The target is a PAAR domain-containing protein from the Telluria group.

Target sequence: MKRYHITLGASTSAGGKVISASSACLINGVRIALEGDQIFCPACKSPGKIALCGTRIPESWNGKQVALQDDLCLCRCPSPPRLIAIQSLKCQILDGDSATSPEAAASLARQQIQSDALQDPKDQIVLRLLDDYSQQPLAARRYRLEFSDKVVEGQTDSDGYTAPFDAADRKQLVAWQVIE

Starting minibinder sequence: GELYEAVPDPARSDLPIRVNAYFYDGEPVQLDVMIPRERRRSSRYRQRFDGDRLRIEDDDGRVAEFTLRRLPQ

Backbone model:
């Protein structure tokens, strides 16, 4: 079976978007995402993280495995959404069916997240873009955030918010740009 | 959460950009950035926090400096 690589901007089954990609590897100019990369989930309005699920060939960047189609979005949703690849140029070709249970994979990943940190809203930051003249939100505007170790792109929502990012990333945020 | 205002320092600022900050338990959780229409397209801004100060600079070297001051709840 084929499991396609997940890239920045890929969707989830709950309408979420992959909003960080920590690899240096590109497919058609778009970075490959890794385990632990960030997702914004609109269904539960919370940040999520990529968690691995199912059979794979080991393929790492900076000690983290590449994310593949049907990996999990660990957010506040009771059933974790699945990742949906948006490209078909690169995949892993795996023999046989994966019997790995999504519930078992999600349980292990939630245990790891709970042990890593009991994060609360104060550890996450959003930017909100407003028109200085009208004070109205700049909705559906493409943005680019530059951190010392990564770049994140997205679009503002109807209220002008960027997707949230961790407070630690705020201290590494060196630049931001509104893109037409 | 707590609201802080970004008080501009006009003697050290020539970039007309305004910011509000929202804090929860003393940590910033949201920044509202008011962008002039003439700077929305392709404008790139660098930012730096330093204690209770915030500095924003565009690619032309124009600077906006702010002191973050807590507002009454």
């Amino acid at each position: 079976m084929k499991r396609y690589h997940i890239t920045l901007g890929a969707s989830t089954s709950a309408g979420g978007k992959v909003i960080s990609a920590s690899s240096a590897c590109l497919i058609n100019g778009v970075r490959i995402a890794l385990e632990g990369d960030q997702i914004f989930c609109p269904a539960c309005k919370s940040p999520g993280k990529i968690a691995l699920c199912g059979t794979r060939i080991p393929e790492s960047w900076n000690g983290k495995q590449v994310a593949l189609q049907d990996d999990l979005c660990l957010c506040r949703c009771p059933s974790p959404p699945r990742l949906i690849a948006i490209q078909s140029l690169k995949c892993q070709i795996l023999d046989g069916d994966s019997a790995t249970s999504p519930e078992a994979a999600a349980s292990l990943a939630r245990q790891q997240i709970q042990s890593d940190a009991l994060q609360d809203p104060k550890d996450q930051i959003v930017l909100r873009l407003l028109d200085d003249y009208s004070q109205q939100p700049l909705a559906a505007r493409r943005y680019r955030l530059e951190f010392s170790d990564k770049v994140v792109e997205g679009q503002t929502d109807s209220d002008g918010y960027t997707a949230p990012f961790d407070a630690a990333d705020r201290k590494q945020l060196v630049a931001w740009q509104v893109i037409e | 959460g707590e609201l802080y205002e970004a008080v501009p320092d006009p003697a050290r600022s020539d970039l007309p950009i305004r910011v509000n900050a929202y804090f929860y338990d003393g940590e910033p959780v949201q920044l509202d950035v008011m962008i002039p229409r003439e700077r929305r397209r392709s404008s790139r801004y660098r930012q730096r926090f330093d204690g209770d100060r915030l500095r924003i600079e565009d690619d032309d070297g124009r600077v906006a400096e702010f002191t973050l001051r807590r507002l009454p709840q």

All structures and outcomes described here are model-based predictions, and none was tested experimentally.

The first variant combined the binder edits Y45->F and Q47->F, and its predicted binding showed a gain over the starting design. Both residues lay on the binder's fourth strand and kept their backbone hydrogen bonds, to target W176 and V174 respectively. F45 rested against W176 as the tyrosine had, while F47 gave up glutamine's hydrogen bond to W176 and traded contact with target L173 for V174. A less polar surface may have suited this patch, though neither edit was tried alone. This became the working design.

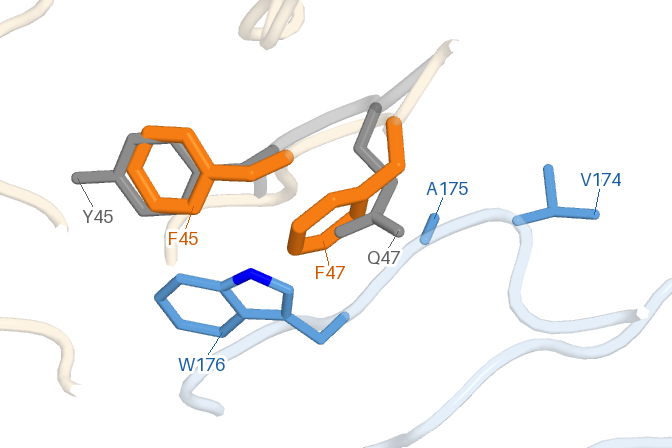
Q47->F and Y45->F near target V174, A175 and W176, with the old binder laid onto the new pose, old side chains gray, new ones orange and target residues blue. These views use one predicted model apiece and draw its polar contacts as dashes; the text goes by what most predictions agree on, which may be fewer bonds.

I17->L with Q30->S left the design a stronger predicted binder. In a binder loop, I17 had touched target W176, whereas L17 found no steady partner. On the third strand, the shorter serine let go of target V126 but stayed against target I19 and hydrogen-bonded to its backbone. Binder L31 now met V126, and binder I56 reached W176. The small polar side chain may have allowed a closer fit, and both edits were carried forward.

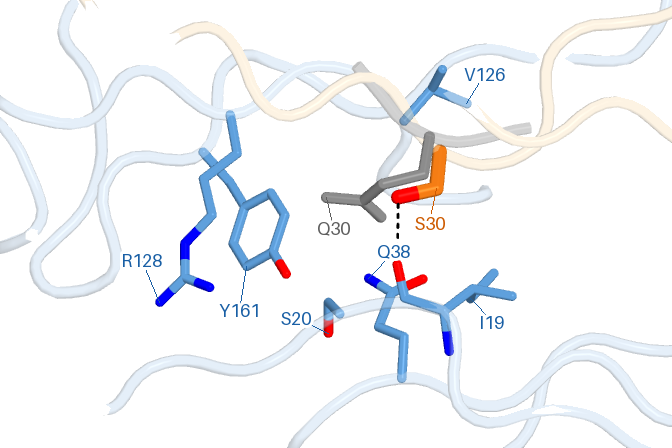
Q30->S among target I19, S20, V126 and R128.

With R40->I and F47->Q, the binder was predicted to bind worse than the working design. Glutamine regained its hydrogen bond to target W176. In the loop after the third strand, I40 lay against target L138 and V178 and removed a like-charge approach to target R141, but forfeited arginine's salt bridge to target D131. Binder R37 took over that bridge, while binder I35 lost L138. The rearrangement may have cost more than the new packing returned, and the variant was dropped.

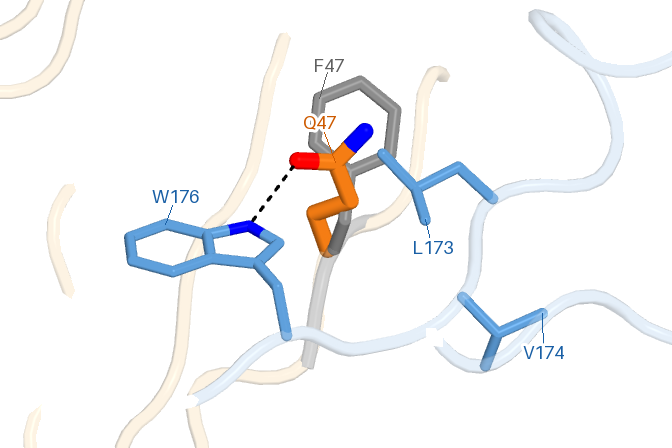
F47->Q beside target L173, V174 and W176.

Incorporating Y22->F, P28->L and F47->Q boosted predicted affinity. On the second strand, F22 kept tyrosine's contact with target I19 but not with target L8. On the third, where proline had leaned on target R170, L28 made a backbone hydrogen bond to it and set its side chain against target I125. Q47 again hydrogen-bonded to target W176, and binder L17 and L31 closed in on that ring. Since F47->Q had also appeared in the preceding loss, the accompanying edits presumably made the difference. All three entered the working design.

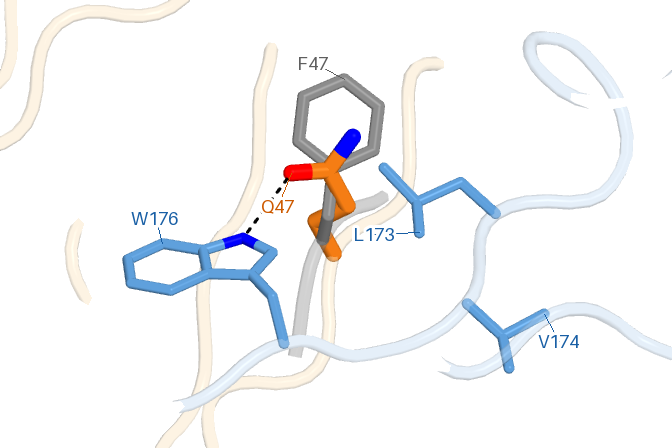
F47->Q with target L173, V174 and W176.

For the variant with L17->I and Q47->F, modelled binding showed a loss relative to the working design. I17 still touched target W176 and F47 still met target L173, but phenylalanine could not supply the hydrogen bond to the tryptophan. Binder L31 and I56 also fell away from W176. A looser enclosure of that ring was a plausible cause, and neither edit was kept.

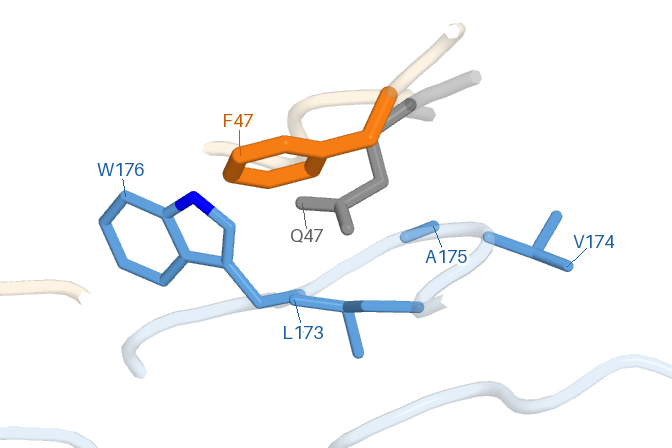
Q47->F alongside target L173, V174, A175 and W176.

R18->W, Y24->Q and R37->K left a far weaker predicted binder, with a shifted pose. W18 escaped arginine's proximity to the like charge of target R31 and settled on target K45 and S46. Q24 lost the tyrosine's packing against target F40 and P42. K37 met target Y133, where arginine had contacted target L138 and made a backbone hydrogen bond to target D131. With so much moving, no single edit could be blamed, and all were discarded.

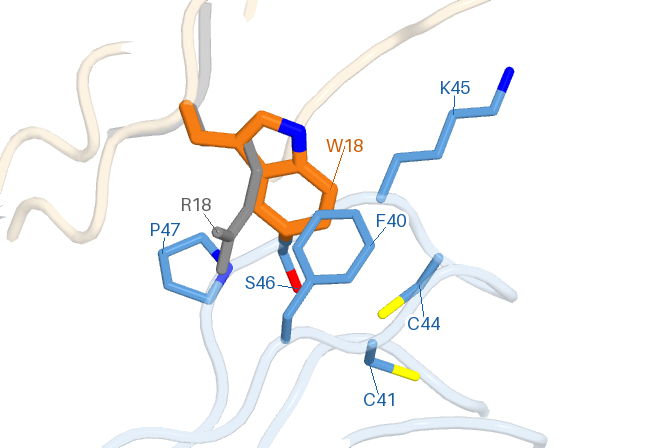
R18->W near target F40, K45, S46 and P47, with the old binder laid onto the new pose.

With L17->M and Y24->F, the binder was expected to bind less well. Methionine still reached target W176, and phenylalanine still covered target F40 and P42, so the edited residues' own contacts explained little. Binder L31 and I56 again lost W176, suggesting that leucine at position 17 better supported the surrounding cluster. The working design stayed as it was.

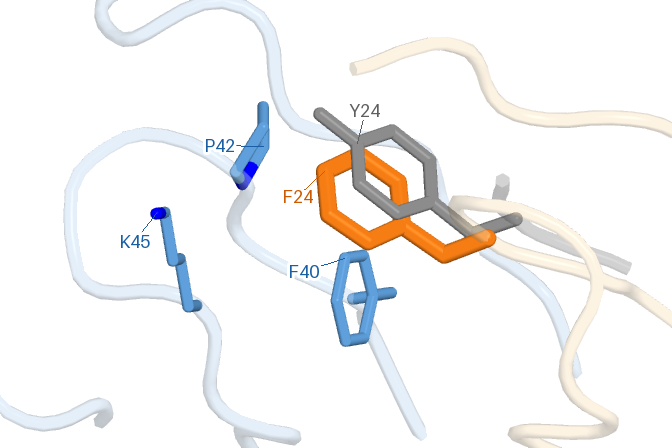
Y24->F next to target F40, P42 and K45.

Incorporating Y24->H and F45->V reduced computed affinity. The smaller, more polar histidine held target F40 but lost target P42. V45 preserved both the backbone pairing and the packing with target W176, though a valine offers less surface than a phenyl ring. Binder I56 lost W176, and binder D32 lost its hydrogen bond to target S20. Thinner packing at both sites may have been responsible, and the pair was set aside.

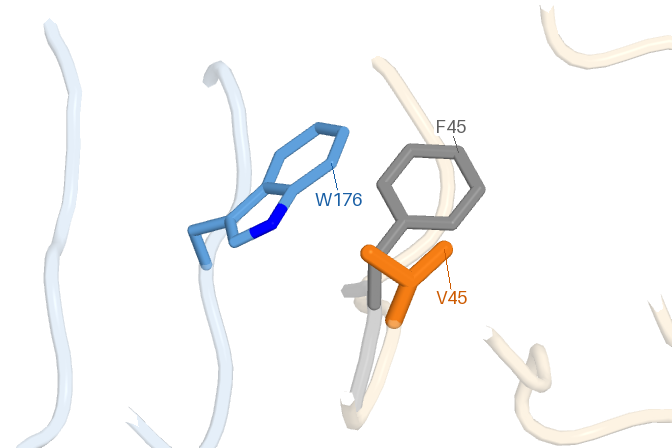
F45->V against target W176.

Predicted binding for the variant with R37->E and I56->V showed a large loss. E37 had no lasting contact, whereas arginine had engaged target D131 and L138. An acidic side chain was probably unwelcome near target D131 and D132. On the fifth strand, valine, one carbon shorter than isoleucine, only grazed target W176, and binder L31 lost that ring too. Either edit could have mattered, and neither was retained.

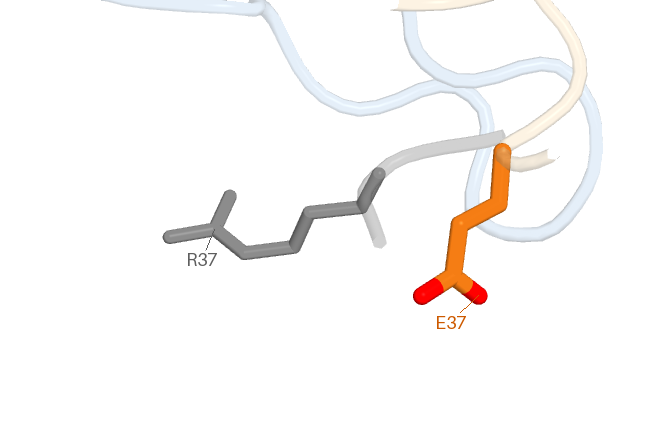
R37->E with the old binder laid onto the new pose and no target residue close enough to draw.

L31->I with R40->S left the binder much weaker in the prediction. On the third strand, I31 kept target L127 and added a backbone bond to target V126, but no longer reached target W176, perhaps because isoleucine branches closer to the backbone. S40 lacked the backbone bond that R40 had made with target E180. Binder L17 also lost W176, and binder L28 lost target I125. The variant was dropped.

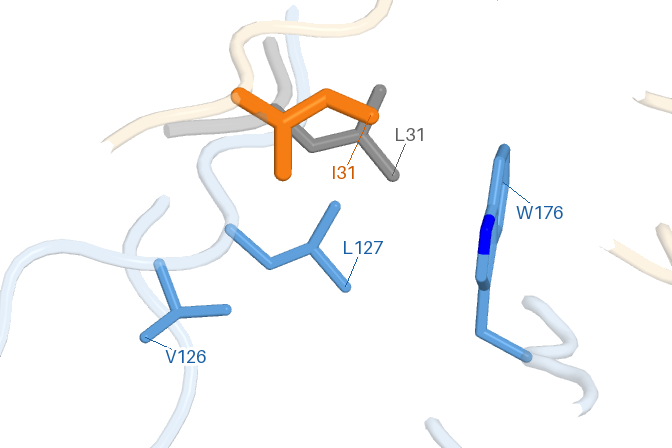
L31->I beside target V126, L127 and W176.

With V33->M and S42->R, the binder was predicted to bind about as well as the working design. M33 retained valine's backbone pairing and its contact with target W176, while extending to target L127 and L129. In the loop, R42 gave up serine's hydrogen bonding to the backbone of target V178 and merely brushed that region. A gain and a loss may have cancelled, and the edits were not carried forward.

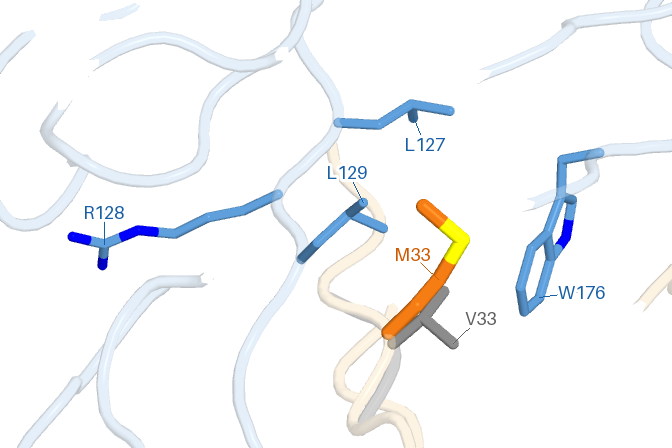
V33->M among target L127, R128, L129 and W176.

Incorporating F22->M and P36->I sharply reduced predicted affinity. M22 contacted target L8 in place of target I19, I36 pressed against target D132, which proline had only skimmed, and binder D32 lost its bond to target S20. These modest changes did not explain so large a drop, although removing proline may have loosened the loop. The working design was unchanged.

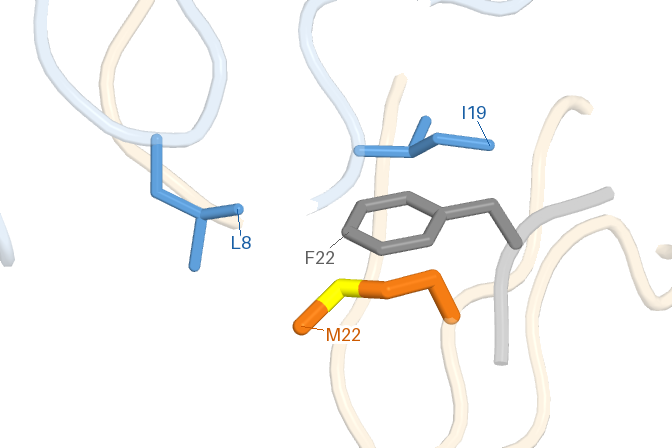
F22->M with target L8 and I19.

For V29->A, R41->A and F45->L together, the computed result was a loss in binding. Alanine on the third strand no longer reached target F40 as V29 had. A41 settled against target I179, which arginine had scarcely met, and L45 kept phenylalanine's contacts with target W176. The reduced hydrophobic surface at binder positions 29 and 45 was a likely cost, and none of the edits was kept.

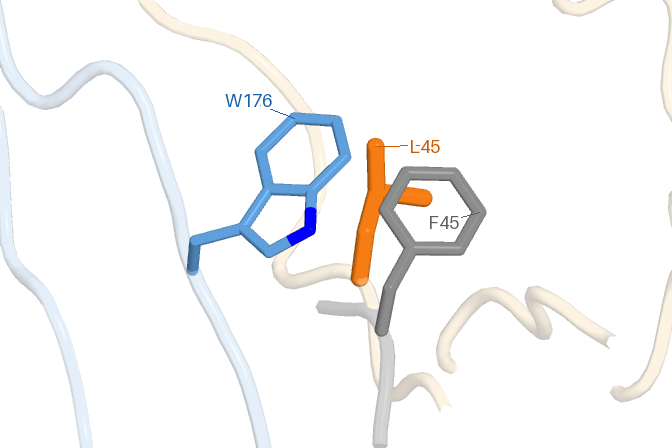
F45->L next to target W176.

A21->L, I35->V and R40->S left a much weaker modelled binder. Position 21, on the second strand, had no steady target contact before or after. V35 kept its backbone bonds and target L138 but fell short of target V178. S40 exchanged the backbone bond to target E180 for one to target R141, and binder S42 lost its backbone pairing with V178. The grip on the target's C-terminal strand seemed to have loosened, and the variant was discarded.

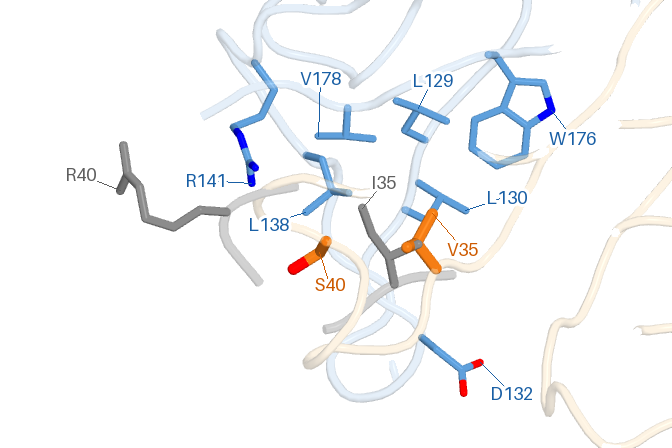
I35->V and R40->S near target D132, L138, R141 and V178.

With L3->Y and S30->E, the binder was predicted to bind far worse, and its pose shifted. On the first strand, Y3 kept target F40 but swapped target K17 for P47. The longer, charged E30 left target I19 for target V126 and Y161, hydrogen-bonding to the latter. Binder Y24 and V29 both came off F40, suggesting that the bulkier side chains did not fit the earlier arrangement. Neither edit was adopted.

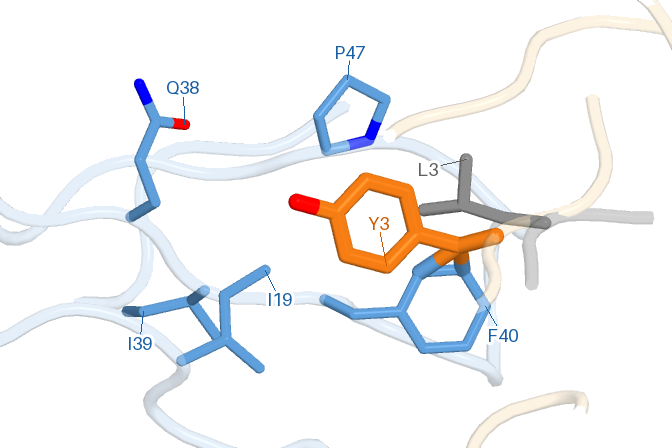
L3->Y near target I19, F40 and P47, with the old binder laid onto the new pose.

The best design overall was the fourth variant, predicted to bind far better than the start, with a confidently modelled interface. It carried I17->L, Y22->F, P28->L, Q30->S and Y45->F, with position 47 back at its original glutamine.

Final sequence: GELYEAVPDPARSDLPLRVNAFFYDGELVSLDVMIPRERRRSSRFRQRFDGDRLRIEDDDGRVAEFTLRRLPQ

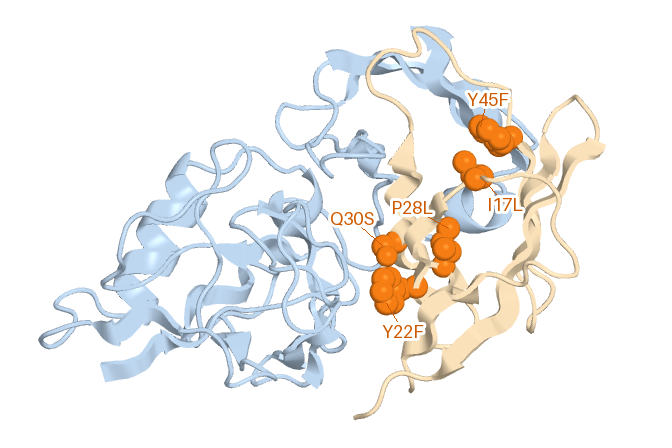
The final complex, with the target pale blue, the binder pale orange and side chains that differ from the start as orange spheres.

Because edits always came in groups, the preferences at single positions remain inferences. The predictions favored backbone pairing on two fronts: binder L31, V33 and I35 along target R128 to D132, and binder R40, S42, F45 and Q47 along target V174 to E180. They also favored enclosing target W176 with aliphatic side chains at binder L17, L31, V33 and I56, an aromatic F45 and, in the final setting, a hydrogen-bonding Q47. Methionine appeared tolerable at position 33.

At the patch formed by target I19, F40 and P42, the predictions favored binder rings at F22 and Y24, aliphatic L3 and V29, and a small S30, with L28 reaching target I125 nearby. The binder loop fared best with P36, R37 and R40 intact. The changes to avoid, on these predictions, were trimming or reshaping the hydrophobic side chains around target W176 and V178, replacing binder Y24, placing an acid near target D131, and adding bulk at binder positions 3 and 30.